User: The target is a CHRD domain-containing protein from Alteromonadaceae: MRKHYLLLLSALLTTPLVINQAMAHGNTEPVHGGVVKIVGEYSFEMKAQGKEVSVWVFYDGEPLNASDLQLRLKVKGKGRKEVVTIPAREANEFTGPLDLAGIEQVLAMLTLEDGVSKIVGKYKL

The starting nanobody, numbered sequentially along the chain, is: QVQLQESGGGLVQAGGSLRLSCAASGSIFGGKVVTWYRQAPGKQREWVATMDTEGETIYASSVEGRFTLSRDNAKNTVYLQMNSLKPEDTAVYYCNLLIGRTFYWGQGTQVTVSS

Modelled complex:
Amino acid sequence: MRKHYLLLLSALLTTPLVINQAMAHGNTEPVHGGVVKIVGEYSFEMKAQGKEVSVWVFYDGEPLNASDLQLRLKVKGKGRKEVVTIPAREANEFTGPLDLAGIEQVLAMLTLEDGVSKIVGKYKL
Amino acid sequence: QVQLQESGGGLVQAGGSLRLSCAASGSIFGGKVVTWYRQAPGKQREWVATMDTEGETIYASSVEGRFTLSRDNAKNTVYLQMNSLKPEDTAVYYCNLLIGRTFYWGQGTQVTVSS
Repeated sequence: MRKHYLLLLSALLTTPLVINQAMAHGNTEPVHGGVVKIVGEYSFEMKAQGKEVSVWVFYDGEPLNASDLQLRLKVKGKGRKEVVTIPAREANEFTGPLDLAGIEQVLAMLTLEDGVSKIVGKYKL
Repeated sequence: QVQLQESGGGLVQAGGSLRLSCAASGSIFGGKVVTWYRQAPGKQREWVATMDTEGETIYASSVEGRFTLSRDNAKNTVYLQMNSLKPEDTAVYYCNLLIGRTFYWGQGTQVTVSS
């Protein structure tokens, strides 16, 4: 006479909680999936894909006109040290050939419309 | 309106040192992008060094390791310490302050390095 214990064996799946340390401090959210560098109210967003690099330039979050500007990237790392002019494209985009493999530092040097004034940002890779 | 005044230029022998100062009207250097440029005779004005909004300093390759950019907020002054000077460092040096989209320039200070 009586009692049936229905033992529900609930498998408790303990997934480890992966705590990502925040690596991005003070970054504005990228709009192209790149890395943002803020310099005053100017900003760069840089993204490398294969042997090509893209940089988008902004003032106060608004796209600048790349055709009025000049972008040079100075790269350093693994015995490489070179300065490359990256061509302007549509809107605020600069895109051109540059392989960042083994590069440890990039200086983004944006020359403004007066041909003299520069906005300079440093990326540590 | 922002006014910048450079000082500390002069004549120095190669291998010597100079310290340039840039003083601003008001308390405006904190959290601002400050840049030194220079212009040699017959050449375009060229970038020398930048202090970003976080106080990180960035130098042109031609001066890296020899020049040091620093700021004294209490004196509202930025300094460019120039060591191991070379004749090719001869130029008028300009302090520059970025506020918004506007670049404010000083009048410049002459640095002459004799060989």

All structures and outcomes here are model predictions, untested by experiment.

Does the binder mutation Glu56Asp raise binding?

Model: It doesn't; predicted binding falls. In CDR2, Glu56 lies against the target's Lys122 and forms a salt bridge with it, whereas Asp56 makes no lasting contact. Aspartate keeps the charge but is one carbon shorter, so reach probably matters.

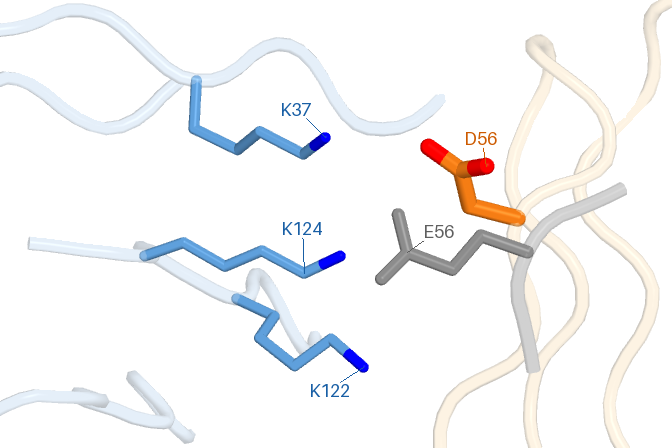
Glu56Asp near the target's Lys122 and Lys124, with the old side chain gray, the new one orange and target residues blue. Each close-up shows one of several predicted models, with close polar atoms joined by dashes; the text counts only contacts that most of the models share.

User: Do Val33Trp, Gly100Thr and Arg101Val improve complementarity with the target?

Model: No, predicted binding worsens sharply, and no reliable pose emerges. Originally, Val33 in CDR1 rests on the target's Val39, while in CDR3 Gly100 grazes the target's Glu41, Tyr42 and Tyr59, and Arg101 lies against that same Tyr59. Tryptophan may be too bulky, but the three effects can't be separated.

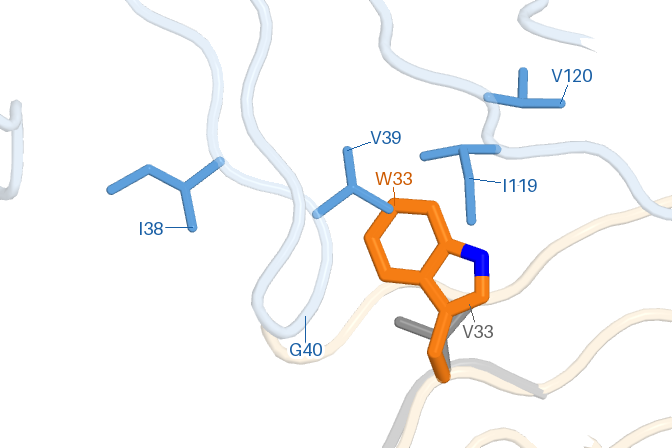
Val33Trp, overlaid on the earlier pose, near the target's Val39 and Gly40.

User: Which way do Thr53Gln, Leu98Phe and Phe103His shift affinity?

Model: Downward; affinity likely drops, and the binder adopts a different pose. Position 98 leaves the target's Tyr42 for Ser117 and Ile119. Position 103 gives up the target's Leu112 and Ile119, touches Val116 and hydrogen-bonds to Ser117. Position 53 stays marginal. The new contacts apparently don't make up for the old arrangement.

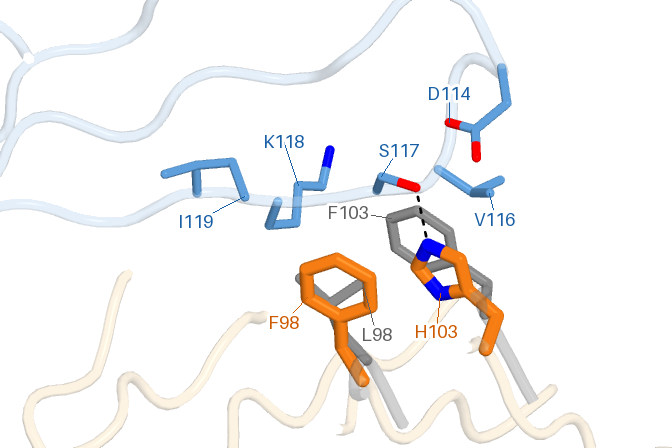
Phe103His and Leu98Phe near the target's Ser117 and Ile119, with the old binder overlaid on the new pose.

User: Would Ile58Leu, Leu98Phe and Gly100Tyr be worth keeping?

Model: No, predicted binding declines steeply, leaving no dependable pose. Ile58 in CDR2 had contacted the target's Leu107, Val120 and Lys122. Two added rings in CDR3 could crowd the area around the target's Tyr42, though this variant isolates no cause.

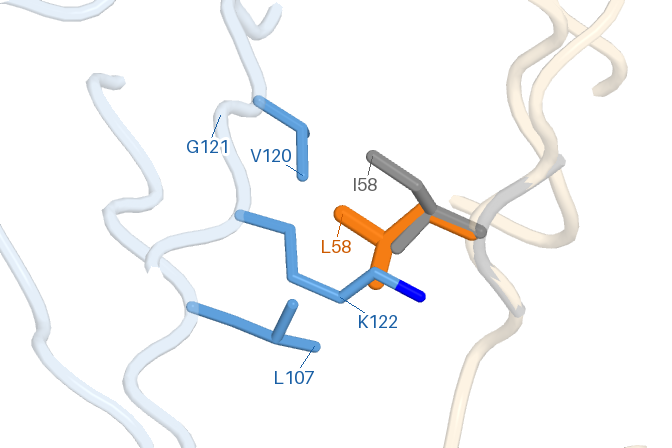
Ile58Leu, overlaid on the earlier pose, near the target's Leu107, Val120 and Lys122.

User: Do Tyr59Arg, Arg101His and Phe103Val strengthen the binder's hold?

Model: No, modelled binding gets weaker and the pose shifts. The binder's position 59 loses its faint touch on the target's Leu107, His101 leaves the target's Tyr59, and Val103 keeps only the target's Ser117. New contacts, including a salt bridge from binder Lys32 to target Glu41, seem not to compensate, and binder Glu64 loses its bridge to target Lys76.

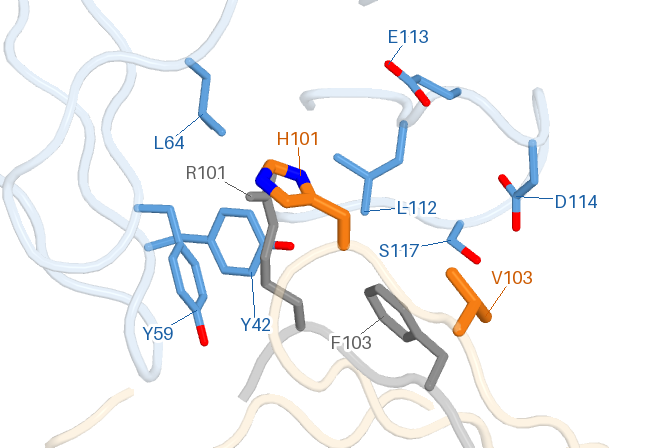
Phe103Val and Arg101His near the target's Tyr59, Leu112 and Ser117.

User: Could Gly100Ser weaken the interaction?

Model: Yes, it likely does, even though serine gains a hydrogen bond to the target's Tyr59, which glycine only brushed. The contacts don't explain the loss. Perhaps the loop needs a backbone shape that glycine adopts more easily.

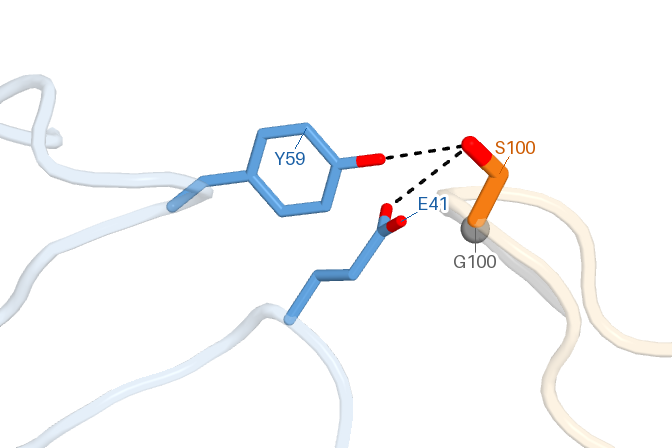
Gly100Ser beside the target's Glu41 and Tyr59.

User: Does Leu98Tyr raise binding?

Model: It doesn't; predicted binding falls a long way. Tyrosine keeps leucine's contact with the target's Tyr42, adds Gly40 and hydrogen-bonds to the backbone of Glu41. Binder Glu54 also gains a salt bridge to target Lys37. These gains leave the drop unexplained, though the larger ring may fit with strain.

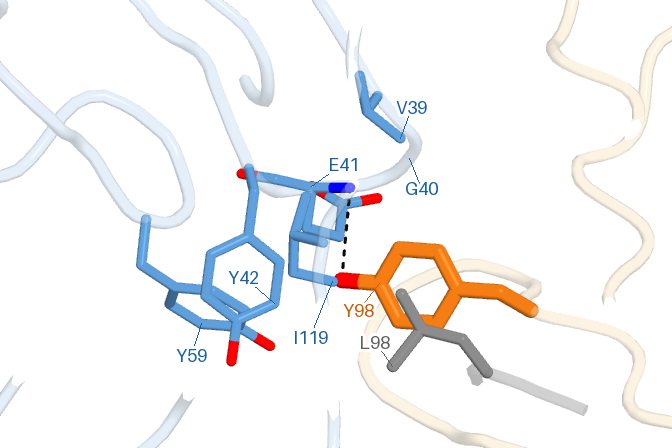
Leu98Tyr near the target's Gly40, Glu41 and Tyr42.

User: Do Thr53Asp, Leu98Gln and Arg101Leu improve complementarity?

Model: No, computed binding is far worse, with no trustworthy pose. The mutations put a charge near the target's Gly40, a polar amide where leucine met its Tyr42, and an uncharged side chain by its Tyr59. Any of these could contribute.

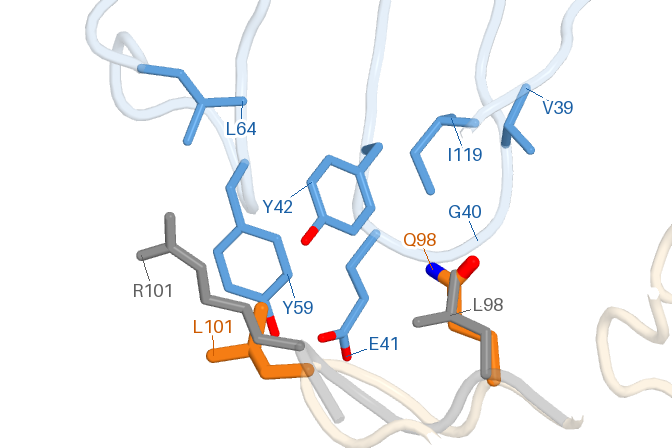
Arg101Leu and Leu98Gln, overlaid on the earlier pose, near the target's Tyr42 and Tyr59.

User: In which direction does Phe103Tyr move affinity?

Model: Downward; affinity likely drops a great deal. Phenylalanine touches the target's Leu112, Ser117 and Ile119, and tyrosine keeps the first two. The bridge from binder Glu54 to target Lys37 appears again. That small change in contacts hardly explains the drop, but a hydroxyl may be costly in this largely hydrophobic patch.

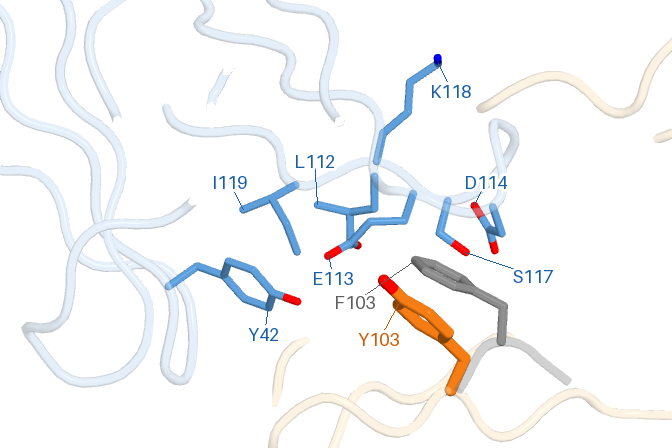
Phe103Tyr near the target's Leu112, Ser117 and Ile119.

User: Would Gly100Tyr be worth keeping on its own?

Model: No, predicted binding declines heavily, and the model finds no convincing pose. A large ring probably can't be accommodated where glycine skims the target's Glu41 and Tyr59. This mutation could be enough to account for the earlier result with Ile58Leu and Leu98Phe.

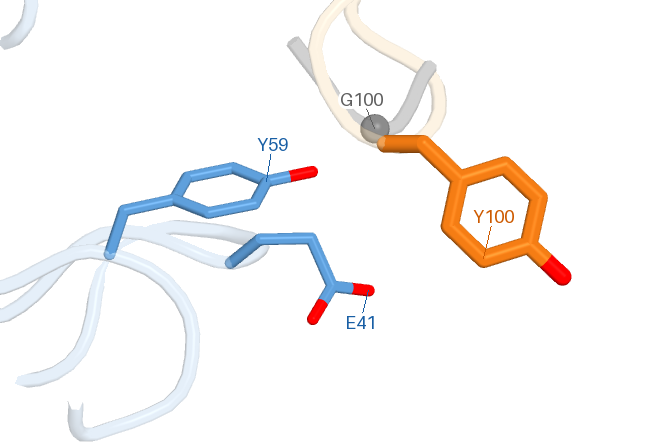
Gly100Tyr near the target's Glu41 and Tyr59.

User: Do Asp52Ser, Thr53Pro and Glu56Asp strengthen the hold on the target?

Model: No, binding is expected to weaken. Position 52 has no stable contact before or after, Pro53 loses threonine's light touch on the target's Gly40, and Asp56 again misses the target's Lys122. That fits the result for Glu56Asp alone.

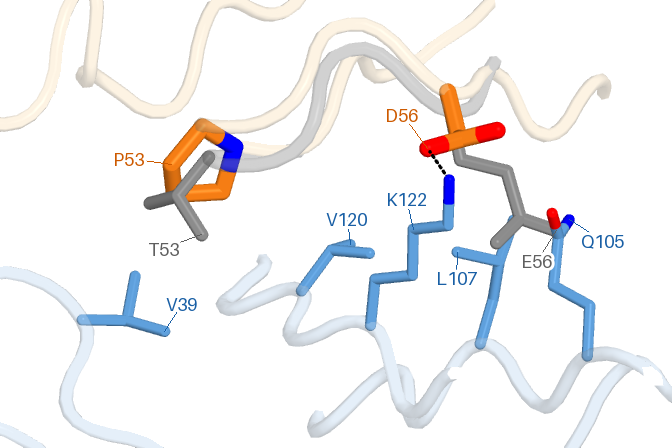
Glu56Asp and Thr53Pro near the target's Val39 and Lys122, with the old binder overlaid on the new pose.

User: Could Arg101Phe weaken the interaction?

Model: Yes, it likely weakens it greatly, and the pose becomes uncertain. Arginine lays a long, flexible chain with a charged tip against the target's Tyr59. A rigid, uncharged ring seems a poor substitute.

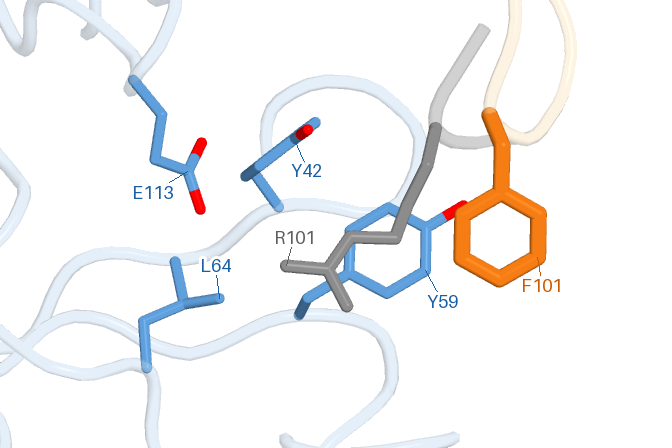
Arg101Phe near the target's Tyr42, Tyr59 and Leu64.

User: Does Gly100Leu raise binding?

Model: It doesn't; it lowers predicted binding considerably. Despite its bulk, leucine only grazes the target's Glu41 and Tyr59. With serine and tyrosine also faring worse, the position appears to need glycine's small size or backbone freedom.

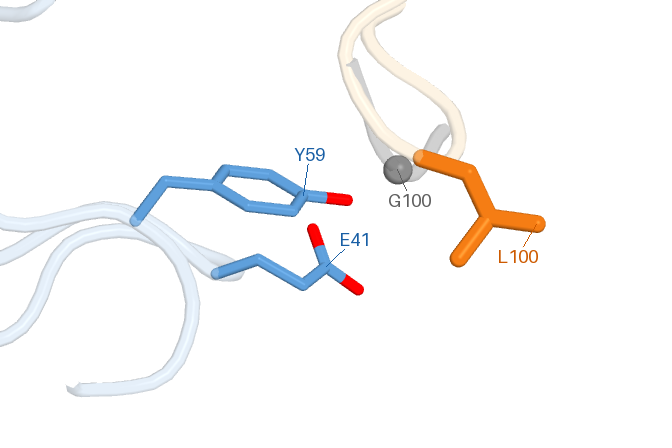
Gly100Leu beside the target's Glu41 and Tyr59.

User: Does Phe103Lys improve complementarity?

Model: No, modelled binding worsens markedly. Like tyrosine, lysine still reaches the target's Leu112 and Ser117 but not Ile119. Replacing a nonpolar ring with a charged chain probably suits this patch poorly.

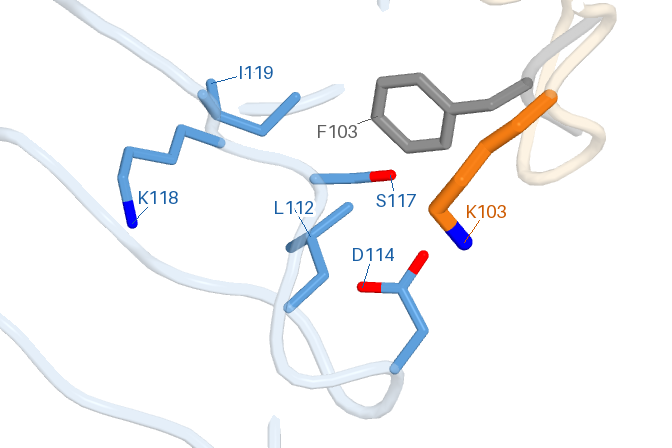
Phe103Lys near the target's Leu112, Ser117 and Ile119.

User: Which way do Ile28Thr, Gly30Ser and Arg101Lys shift affinity?

Model: Upward; affinity likely rises, and this becomes the best design so far, with all three mutations carried forward. Lys101 preserves arginine's positive charge and its contact with the target's Tyr59. Positions 28 and 30 in CDR1 have no persistent target contact before or after. The contacts don't explain the gain, and no single mutation can be credited.

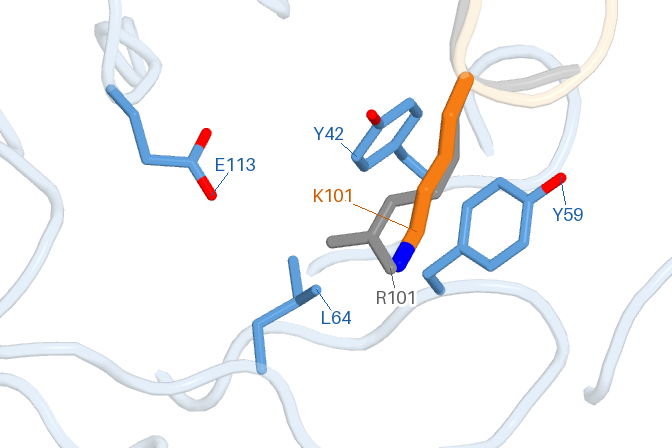
Arg101Lys near the target's Tyr59 and Glu113.

User: Would Thr53Gly, Glu56Arg and Ile58Lys be worth adding to that design?

Model: No, predicted binding declines drastically, without a credible pose. In the best design so far, Thr53 brushes the target's Gly40, Glu56 bridges its Lys37 and Lys122, and Ile58 also touches that Lys122. Two new positive charges facing these lysines plausibly cause repulsion, although glycine could also loosen the loop.

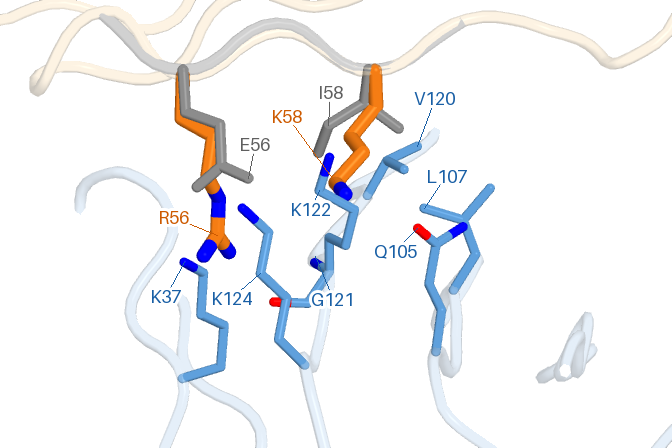
Ile58Lys and Glu56Arg, overlaid on the earlier pose, near the target's Lys37, Lys122 and Lys124.

User: Does Ile58Ser strengthen the binder's hold?

Model: Yes, it strengthens predicted binding over the best design so far, and it is kept. Isoleucine touched the target's Leu107, Val120, Gly121 and Lys122, while serine retains only Leu107. Elsewhere, binder Asp52 gains a salt bridge to target Lys37, the backbone of binder Thr57 hydrogen-bonds to target Lys122, and binder Tyr37 meets target Val116. Binder Ser61 loses its hydrogen bond to target Lys74, and binder Phe103 loses target Ile119. The smaller side chain may let CDR2 settle closer.

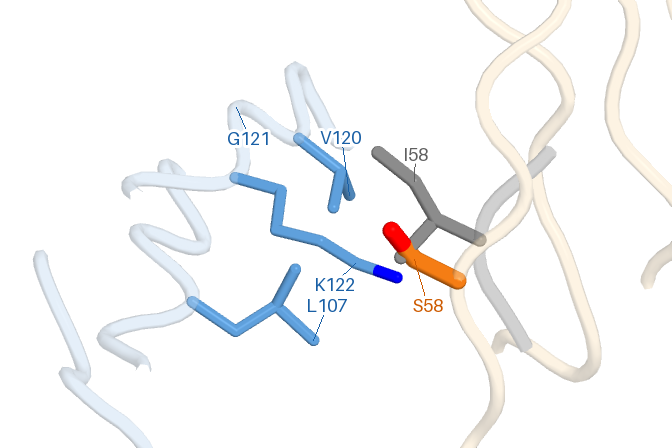
Ile58Ser near the target's Leu107, Val120 and Lys122.

User: Which design is best overall?

Model: The one carrying Ile28Thr, Gly30Ser, Ile58Ser and Arg101Lys, which has a confidently modelled interface and is predicted to bind better than the start: QVQLQESGGGLVQAGGSLRLSCAASGSTFSGKVVTWYRQAPGKQREWVATMDTEGETSYASSVEGRFTLSRDNAKNTVYLQMNSLKPEDTAVYYCNLLIGKTFYWGQGTQVTVSS

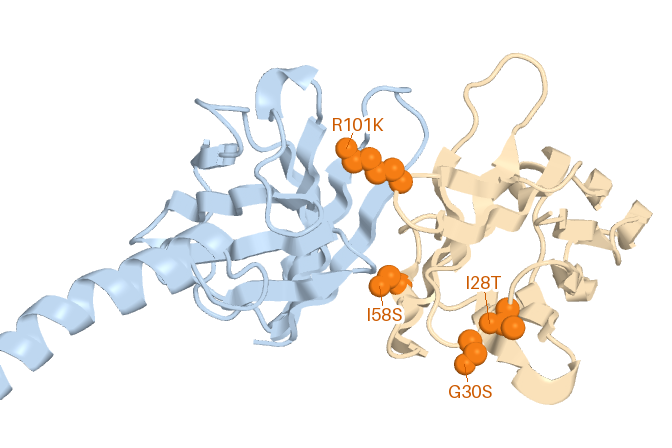
The final complex, with the target pale blue, the binder pale orange and the changed side chains as orange spheres.

User: What does this target want from a binder?

Model: The predictions favor acidic side chains facing its lysines. Binder Asp52 and Glu54 pair with target Lys37, Glu56 with Lys122 and Lys124, and Glu64 with Lys74 and Lys76. Position 56 seems to need glutamate's length, and small serine is preferred to isoleucine at 58.

In CDR3, they favor leucine at 98 against the target's Tyr42, glycine at 100, lysine or arginine at 101 against its Tyr59, and phenylalanine at 103 against its Leu112 and Ser117.

The binder's Val33 covers target Val39, while framework residues Tyr37, Arg45 and Trp47 together cover target Leu107, Met109, Val116 and Val120. Those framework positions are never varied, so their preferences remain unknown.

The predictions argue against any side chain at 100, aromatic rings at 98 or 101, polar groups at 103 and, less certainly, positive charges at 56 and 58. An extra hydrogen bond or contact does not by itself signal a better design.